A patch of exposed strands and short loops poses a mixed chemical problem: a binder has to cover nonpolar side chains while finding partners for the charged groups and backbone atoms it takes away from water. Here the patch belonged to a DUF6406 domain-containing protein from Streptomyces, and the binder was a nanobody. All structures and binding changes described here were computed from modelled interfaces, not measured.

Target sequence: MSAAFSEIELRHAIPERRNGVRFILRYVKIPDEGPMTVSLTVVADEEAKYVLAVGETFSARGETWVVARADPTSGDARAVLRLMA

Starting nanobody: EVQLVESGGGVVQPGGSLRLSCAASGFTISSALMYWYRQAAGIERELIASIASNGITIYVDSVKGRFTISRDNSENTMYLQMNSLRAEDTGLYYCAKLNRDGNGGSPEVSANSAVWGQGTLVTVSS

Backbone model:
Amino acid sequence: MSAAFSEIELRHAIPERRNGVRFILRYVKIPDEGPMTVSLTVVADEEAKYVLAVGETFSARGETWVVARADPTSGDARAVLRLMA
Amino acid sequence: EVQLVESGGGVVQPGGSLRLSCAASGFTISSALMYWYRQAAGIERELIASIASNGITIYVDSVKGRFTISRDNSENTMYLQMNSLRAEDTGLYYCAKLNRDGNGGSPEVSANSAVWGQGTLVTVSS
Repeated sequence: MSAAFSEIELRHAIPERRNGVRFILRYVKIPDEGPMTVSLTVVADEEAKYVLAVGETFSARGETWVVARADPTSGDARAVLRLMA
Repeated sequence: EVQLVESGGGVVQPGGSLRLSCAASGFTISSALMYWYRQAAGIERELIASIASNGITIYVDSVKGRFTISRDNSENTMYLQMNSLRAEDTGLYYCAKLNRDGNGGSPEVSANSAVWGQGTLVTVSS
């Protein structure tokens, strides 16, 4: 498994699909006192909504994902998720 | 009470190495998402590395291959091994613990904040 296939880049409100899971970035936020956070909708068997800090992990269909990085640029917010296994 | 105390900073020449320590109290370090940040003069703090409770690590590109985050759960301490240091690595280095209100499985839990240490100064100069 190469690093290129292990990451997906999300743009605000544009769904991305991997392995039957749909990922939707709702927003990226810079809190005053903590790490950058992303708000995600993750749709697999059910719809789940998360607010995740960079470096935080979540599970979807038995696979572990990590929020690898995020960009809060107004009007063009982005996040990168990395599949860990 | 959660507290973080950094140590191990100092003055080194370019190409040198340092190991920073982050001693944690008031919680079990292996149960938390832990970070290293740094802050150079005149700019905002930047994330450089993280280690999640499950051991998954993240590094920013500028430190990949040079810095290694780790922890020793028996000492309740996180480390940052810094090799091949450069002048641009100069700054105040902080460790941080992610705070989350509520259980990790709740999608309504949103108040991500951090507990910060006081920082340890790293100066890379010839």

Residues are numbered sequentially along each chain, not by an antibody scheme. Each variant carried one swap and was compared with the parent sequence, the best design up to that point.

The swap A114V enlarged an alanine in the binder's third binding loop, CDR3, that only grazed the target's Glu33, Gly34 and Pro35. The variant ranked higher and became the parent sequence. Val114 made a backbone hydrogen bond to target Glu33, although the binder's Leu98, Asn112 and Trp116 gave up contacts. A somewhat larger side chain may have seated CDR3 better against this target loop.

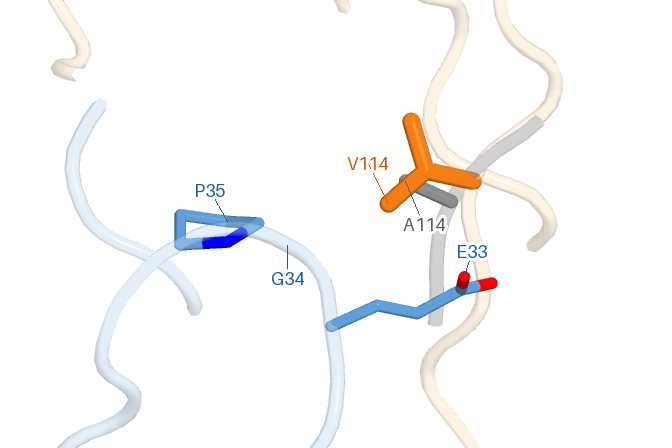
The A114V swap, with the old side chain in gray, the new one in orange, and target Glu33, Gly34 and Pro35 in blue. Throughout, dashed lines are the polar contacts of just the one model drawn; only those that persist from model to model count as bonds in the text.

N103F replaced a CDR3 asparagine that had no lasting contact with the target. The ranking was essentially unchanged, and the swap was not kept. Phe103 found no steady partner either, though binder Val109 now met target Val51. The ring probably had too little to lie against to make a difference.

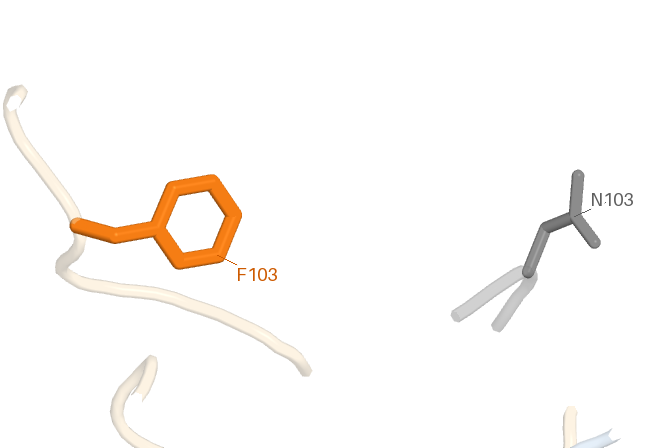
N103F, with the old binder laid onto the new pose and no target residue near enough to draw.

In CDR1, L33N put an amide in place of a leucine that rested against target Gly55 and Glu56. This was predicted to impair binding severely. Asn33 hydrogen-bonded to Glu56 but no longer covered Gly55, which suggests that the new bond did not repay the lost packing.

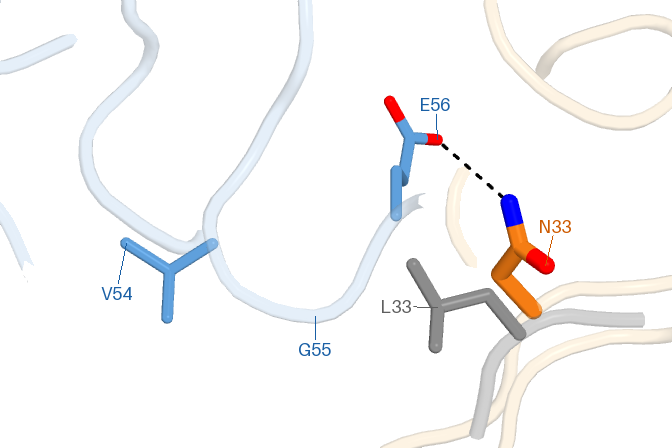
L33N beside target Val54, Gly55 and Glu56.

I58D introduced a negative charge in CDR2, where isoleucine lay on target Val66 and Ala68. The variant ranked far lower. It could not be placed reliably on the target, plausibly because a carboxylate pays heavily for shedding water against nonpolar side chains.

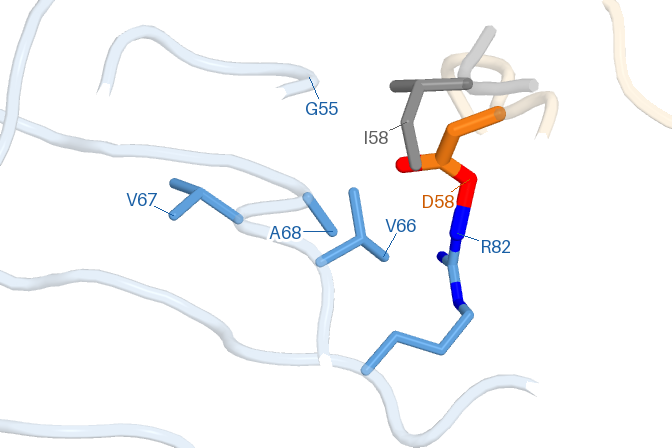
I58D with target Gly55, Val66, Val67, Ala68 and Arg82.

S50T added a methyl group to a CDR2 serine that brushed target Gly55. Predicted binding fell sharply. No dependable arrangement of the complex emerged, so contacts cannot explain the loss, but there may be little room for a branched side chain here.

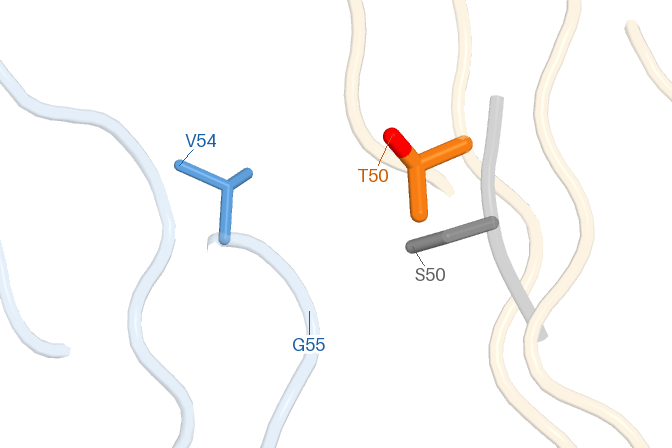
S50T near target Val54 and Gly55.

Nearby, A52H put a ring on an alanine that lightly touched target Gly55 and Thr57. This variant ranked lower than the parent sequence. His52 lay against Thr57 and hydrogen-bonded to it, and CDR3 gained contacts, including backbone bonds from Gly102 and Gly104 to the same threonine. However, binder Asn54 and Ile56 lost their hold on Thr57, and binder Ile58 left target Val66. The new contacts were apparently worth less than those they displaced.

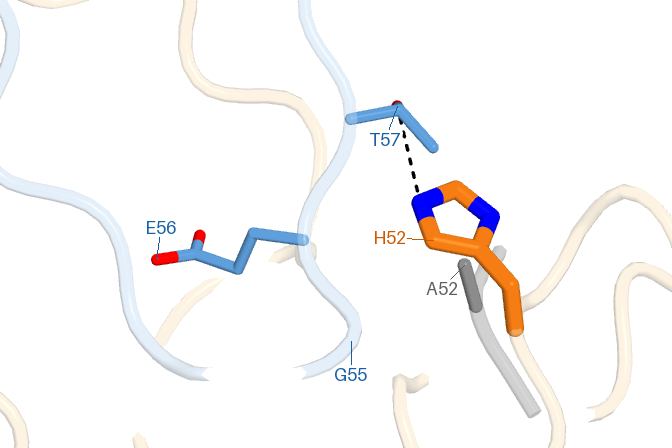
A52H alongside target Gly55, Glu56 and Thr57.

I56L moved the branch point of a CDR2 side chain that spanned target Thr57, Val66 and Met84. The ranking dropped steeply. Leu56 retained only Met84, and the hydrogen bond from binder Asn54 to Thr57 disappeared. Since the two isomers are similarly hydrophobic, shape was the likely cause.

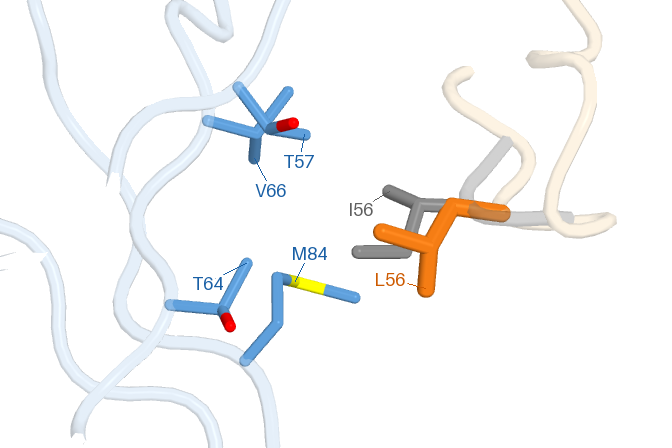
I56L among target Thr57, Thr64, Val66 and Met84.

Y35L removed a CDR1 tyrosine that leaned on target Pro35 and hydrogen-bonded to the backbone of target Val54. The swap was predicted to impair binding greatly, and the nanobody's placement became uncertain. Aromatic rings stack well on proline, and leucine offers neither that flat face nor a hydroxyl, so either loss could have contributed.

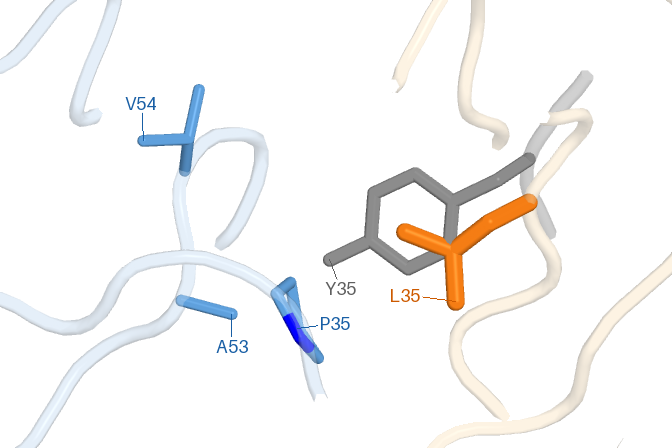
Y35L with target Pro35, Ala53 and Val54.

V114L lengthened the CDR3 valine whose backbone bonded to target Glu33. The variant ranked lower. Leu114 touched target Gly34 and Pro35 but lacked the hydrogen bond, and binder Leu47 parted from target Val54. The extra length may have nudged the nanobody out of its seat.

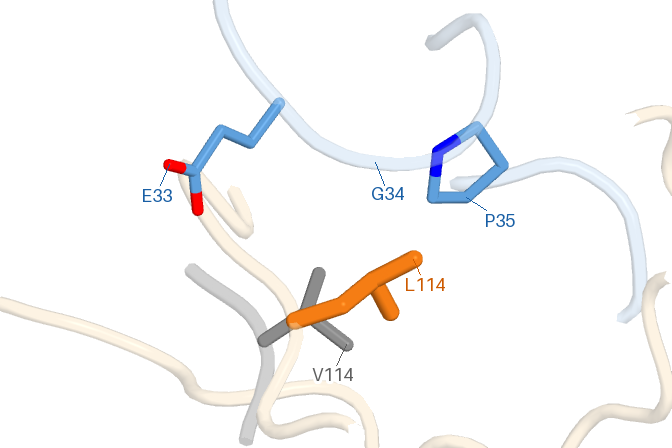
V114L beside target Glu33, Gly34 and Pro35.

V114K exchanged the same valine, with its backbone link to target Glu33, for a positively charged lysine. It ranked far below the parent sequence and gave no trustworthy bound structure. A nearby glutamate does not guarantee a salt bridge, and a long charged chain probably fitted poorly so close to the loop.

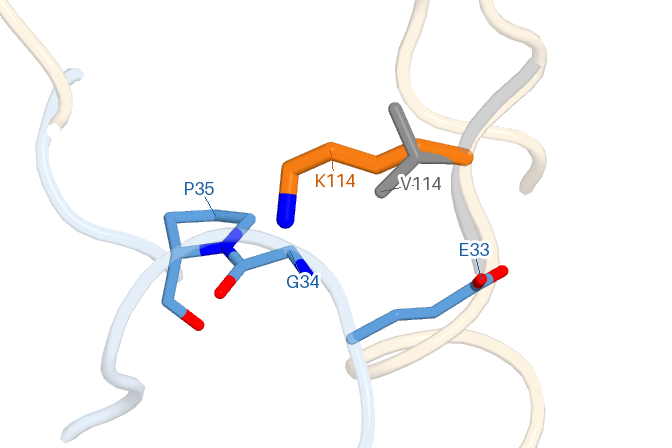
The V114K variant laid onto the earlier design's pose, with target Glu33, Gly34 and Pro35.

I58L replaced the CDR2 isoleucine over target Val66 and Ala68 with its isomer. Predicted binding held about level, and the parent sequence kept Ile58. Leu58 preserved these contacts and also reached target Gly55. Taken with the aspartate result, this suggests that nonpolar character mattered more here than exact branching.

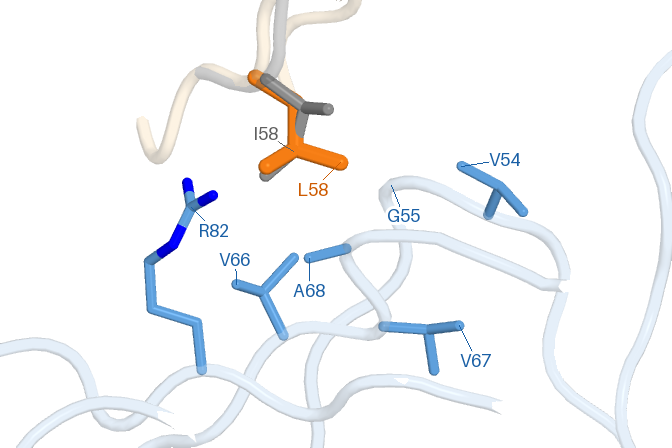
I58L with target residues including Gly55, Val66 and Ala68.

L33F brought an aromatic ring to the CDR1 position where leucine covered target Gly55 and Glu56. A large loss of binding was predicted. The complex had no convincing geometry, perhaps because a broad, rigid ring could not be accommodated so near the target's backbone.

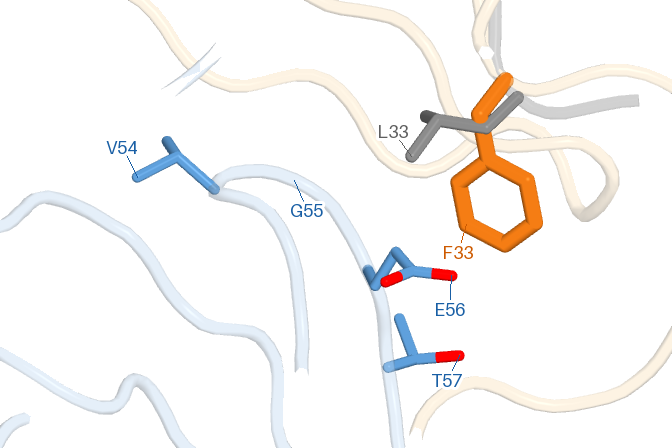
L33F near target Val54, Gly55, Glu56 and Thr57.

L33Y substituted a hydroxyl-bearing ring for that same leucine on target Gly55 and Glu56. This variant also ranked far lower. Tyr33 kept the leucine's contacts and hydrogen-bonded to target Thr57, but binder Asn54 and Ile56 lost theirs with that threonine. As with His52, a bulky newcomer seems to have engaged Thr57 at the expense of its existing partners.

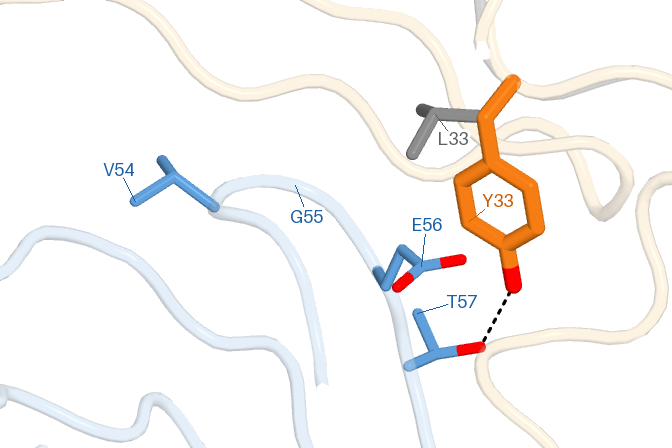
L33Y near target Val54, Gly55, Glu56 and Thr57.

With L33Q, the leucine against target Gly55 and Glu56 gave way to a flexible amide. The swap was predicted to improve binding and joined A114V in the parent sequence. Gln33 stayed against Glu56 and hydrogen-bonded to the backbone of Gly55. Being one methylene longer than asparagine and slimmer than the rings, glutamine could probably reach that backbone without crowding its neighbours. A like-charge approach between binder Lys64 and target Arg69 also vanished, but it had done so with L33N and L33Y too, making it an unlikely explanation.

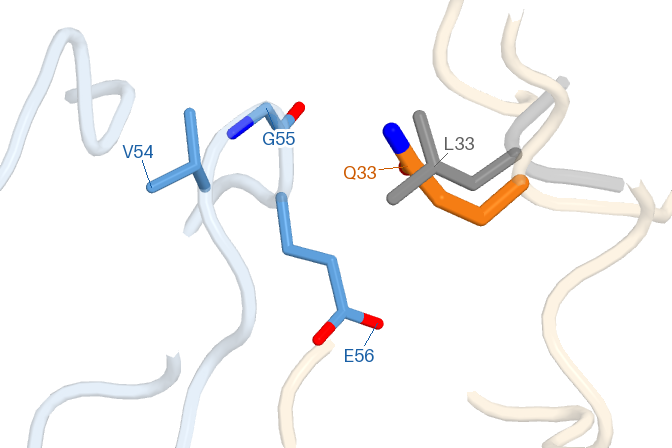
L33Q beside target Val54, Gly55 and Glu56.

R100M altered a CDR3 arginine that hydrogen-bonded to the backbone of target Val51 and lay along target Glu56, forming a salt bridge with it. The variant ranked much lower, and its position on the target was left unresolved. Methionine retains much of arginine's length but lacks its charge and hydrogen-bond donors, which points to the importance of the guanidinium tip.

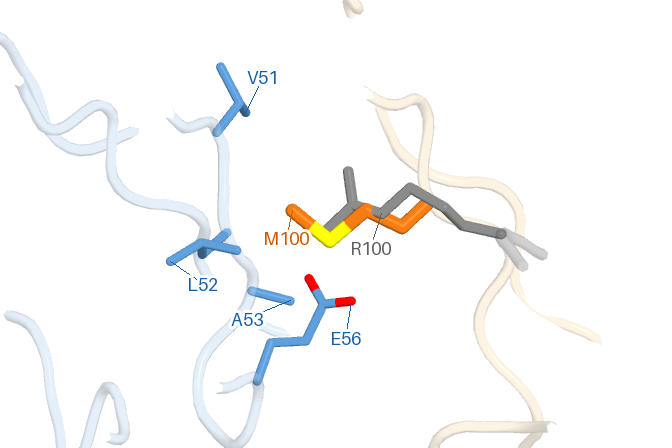
The R100M variant laid onto the earlier design's pose, with target Val51, Leu52, Ala53 and Glu56.

R100N put a short polar side chain in place of the arginine that bridged target Val51 and Glu56. Modelled binding was badly impaired, again without a credible docked structure. Asparagine can donate hydrogen bonds, but it presumably lacked the reach and charge to stand in for arginine.

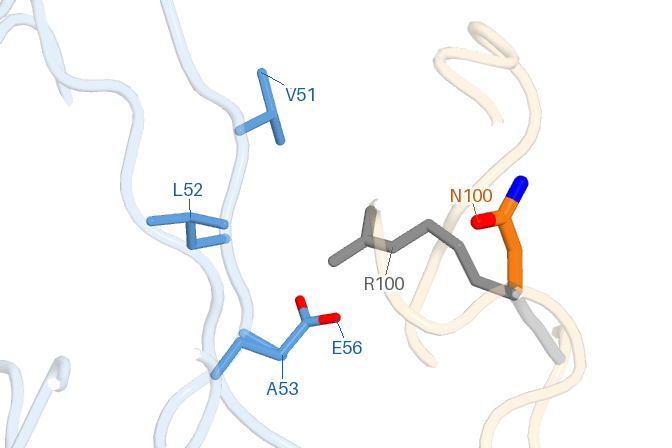
The R100N variant laid onto the earlier design's pose, with target Val51, Leu52, Ala53 and Glu56.

The best design overall carried A114V and L33Q. It ranked far higher than the starting nanobody, and its interface was predicted with moderate confidence.

Final sequence: EVQLVESGGGVVQPGGSLRLSCAASGFTISSAQMYWYRQAAGIERELIASIASNGITIYVDSVKGRFTISRDNSENTMYLQMNSLRAEDTGLYYCAKLNRDGNGGSPEVSANSVVWGQGTLVTVSS

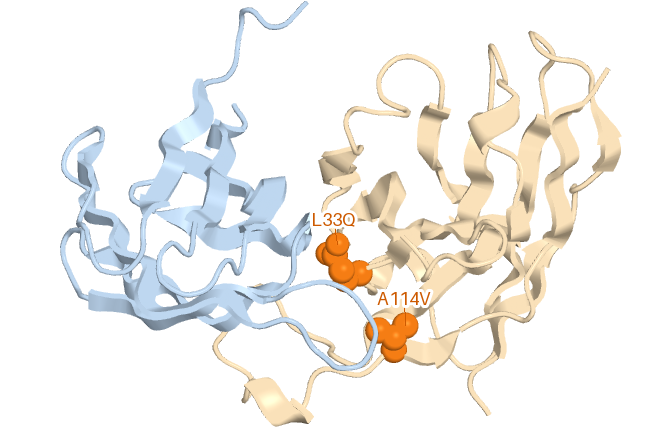
The whole final complex, with the target in pale blue, the binder in pale orange, and the side chains changed by L33Q and A114V as orange spheres.

The predictions favor a binder that meets the target's stretch from Val51 to Thr57 with well-placed polar groups, several of them aimed at the backbone. On the binder, that means a long, positively charged arginine at 100 for Val51 and Glu56, a tyrosine at 35 for Val54 and the neighbouring Pro35, and a slender glutamine at 33 for Gly55. Binder Asn54 was never swapped, but every variant seen to lose its bond to Thr57 ranked lower.

For the target's nonpolar patch of Val66, Ala68 and Met84, the predictions favor branched aliphatic side chains: isoleucine at binder position 56, and isoleucine or leucine at 58. At the target's Glu33 to Pro35 loop they favor a compact valine at binder position 114, which in the final model lay against Gly34 while binder Trp116 engaged Glu33. They disfavor added bulk at binder positions 50 and 52, rings or a short amide at 33, leucine at 35 or 56, a negative charge at 58, longer side chains at 114, and neutral replacements at 100. Across this site, a new hydrogen bond was no assurance of better predicted binding, especially when it displaced the contacts around the target's Gly55 and Thr57.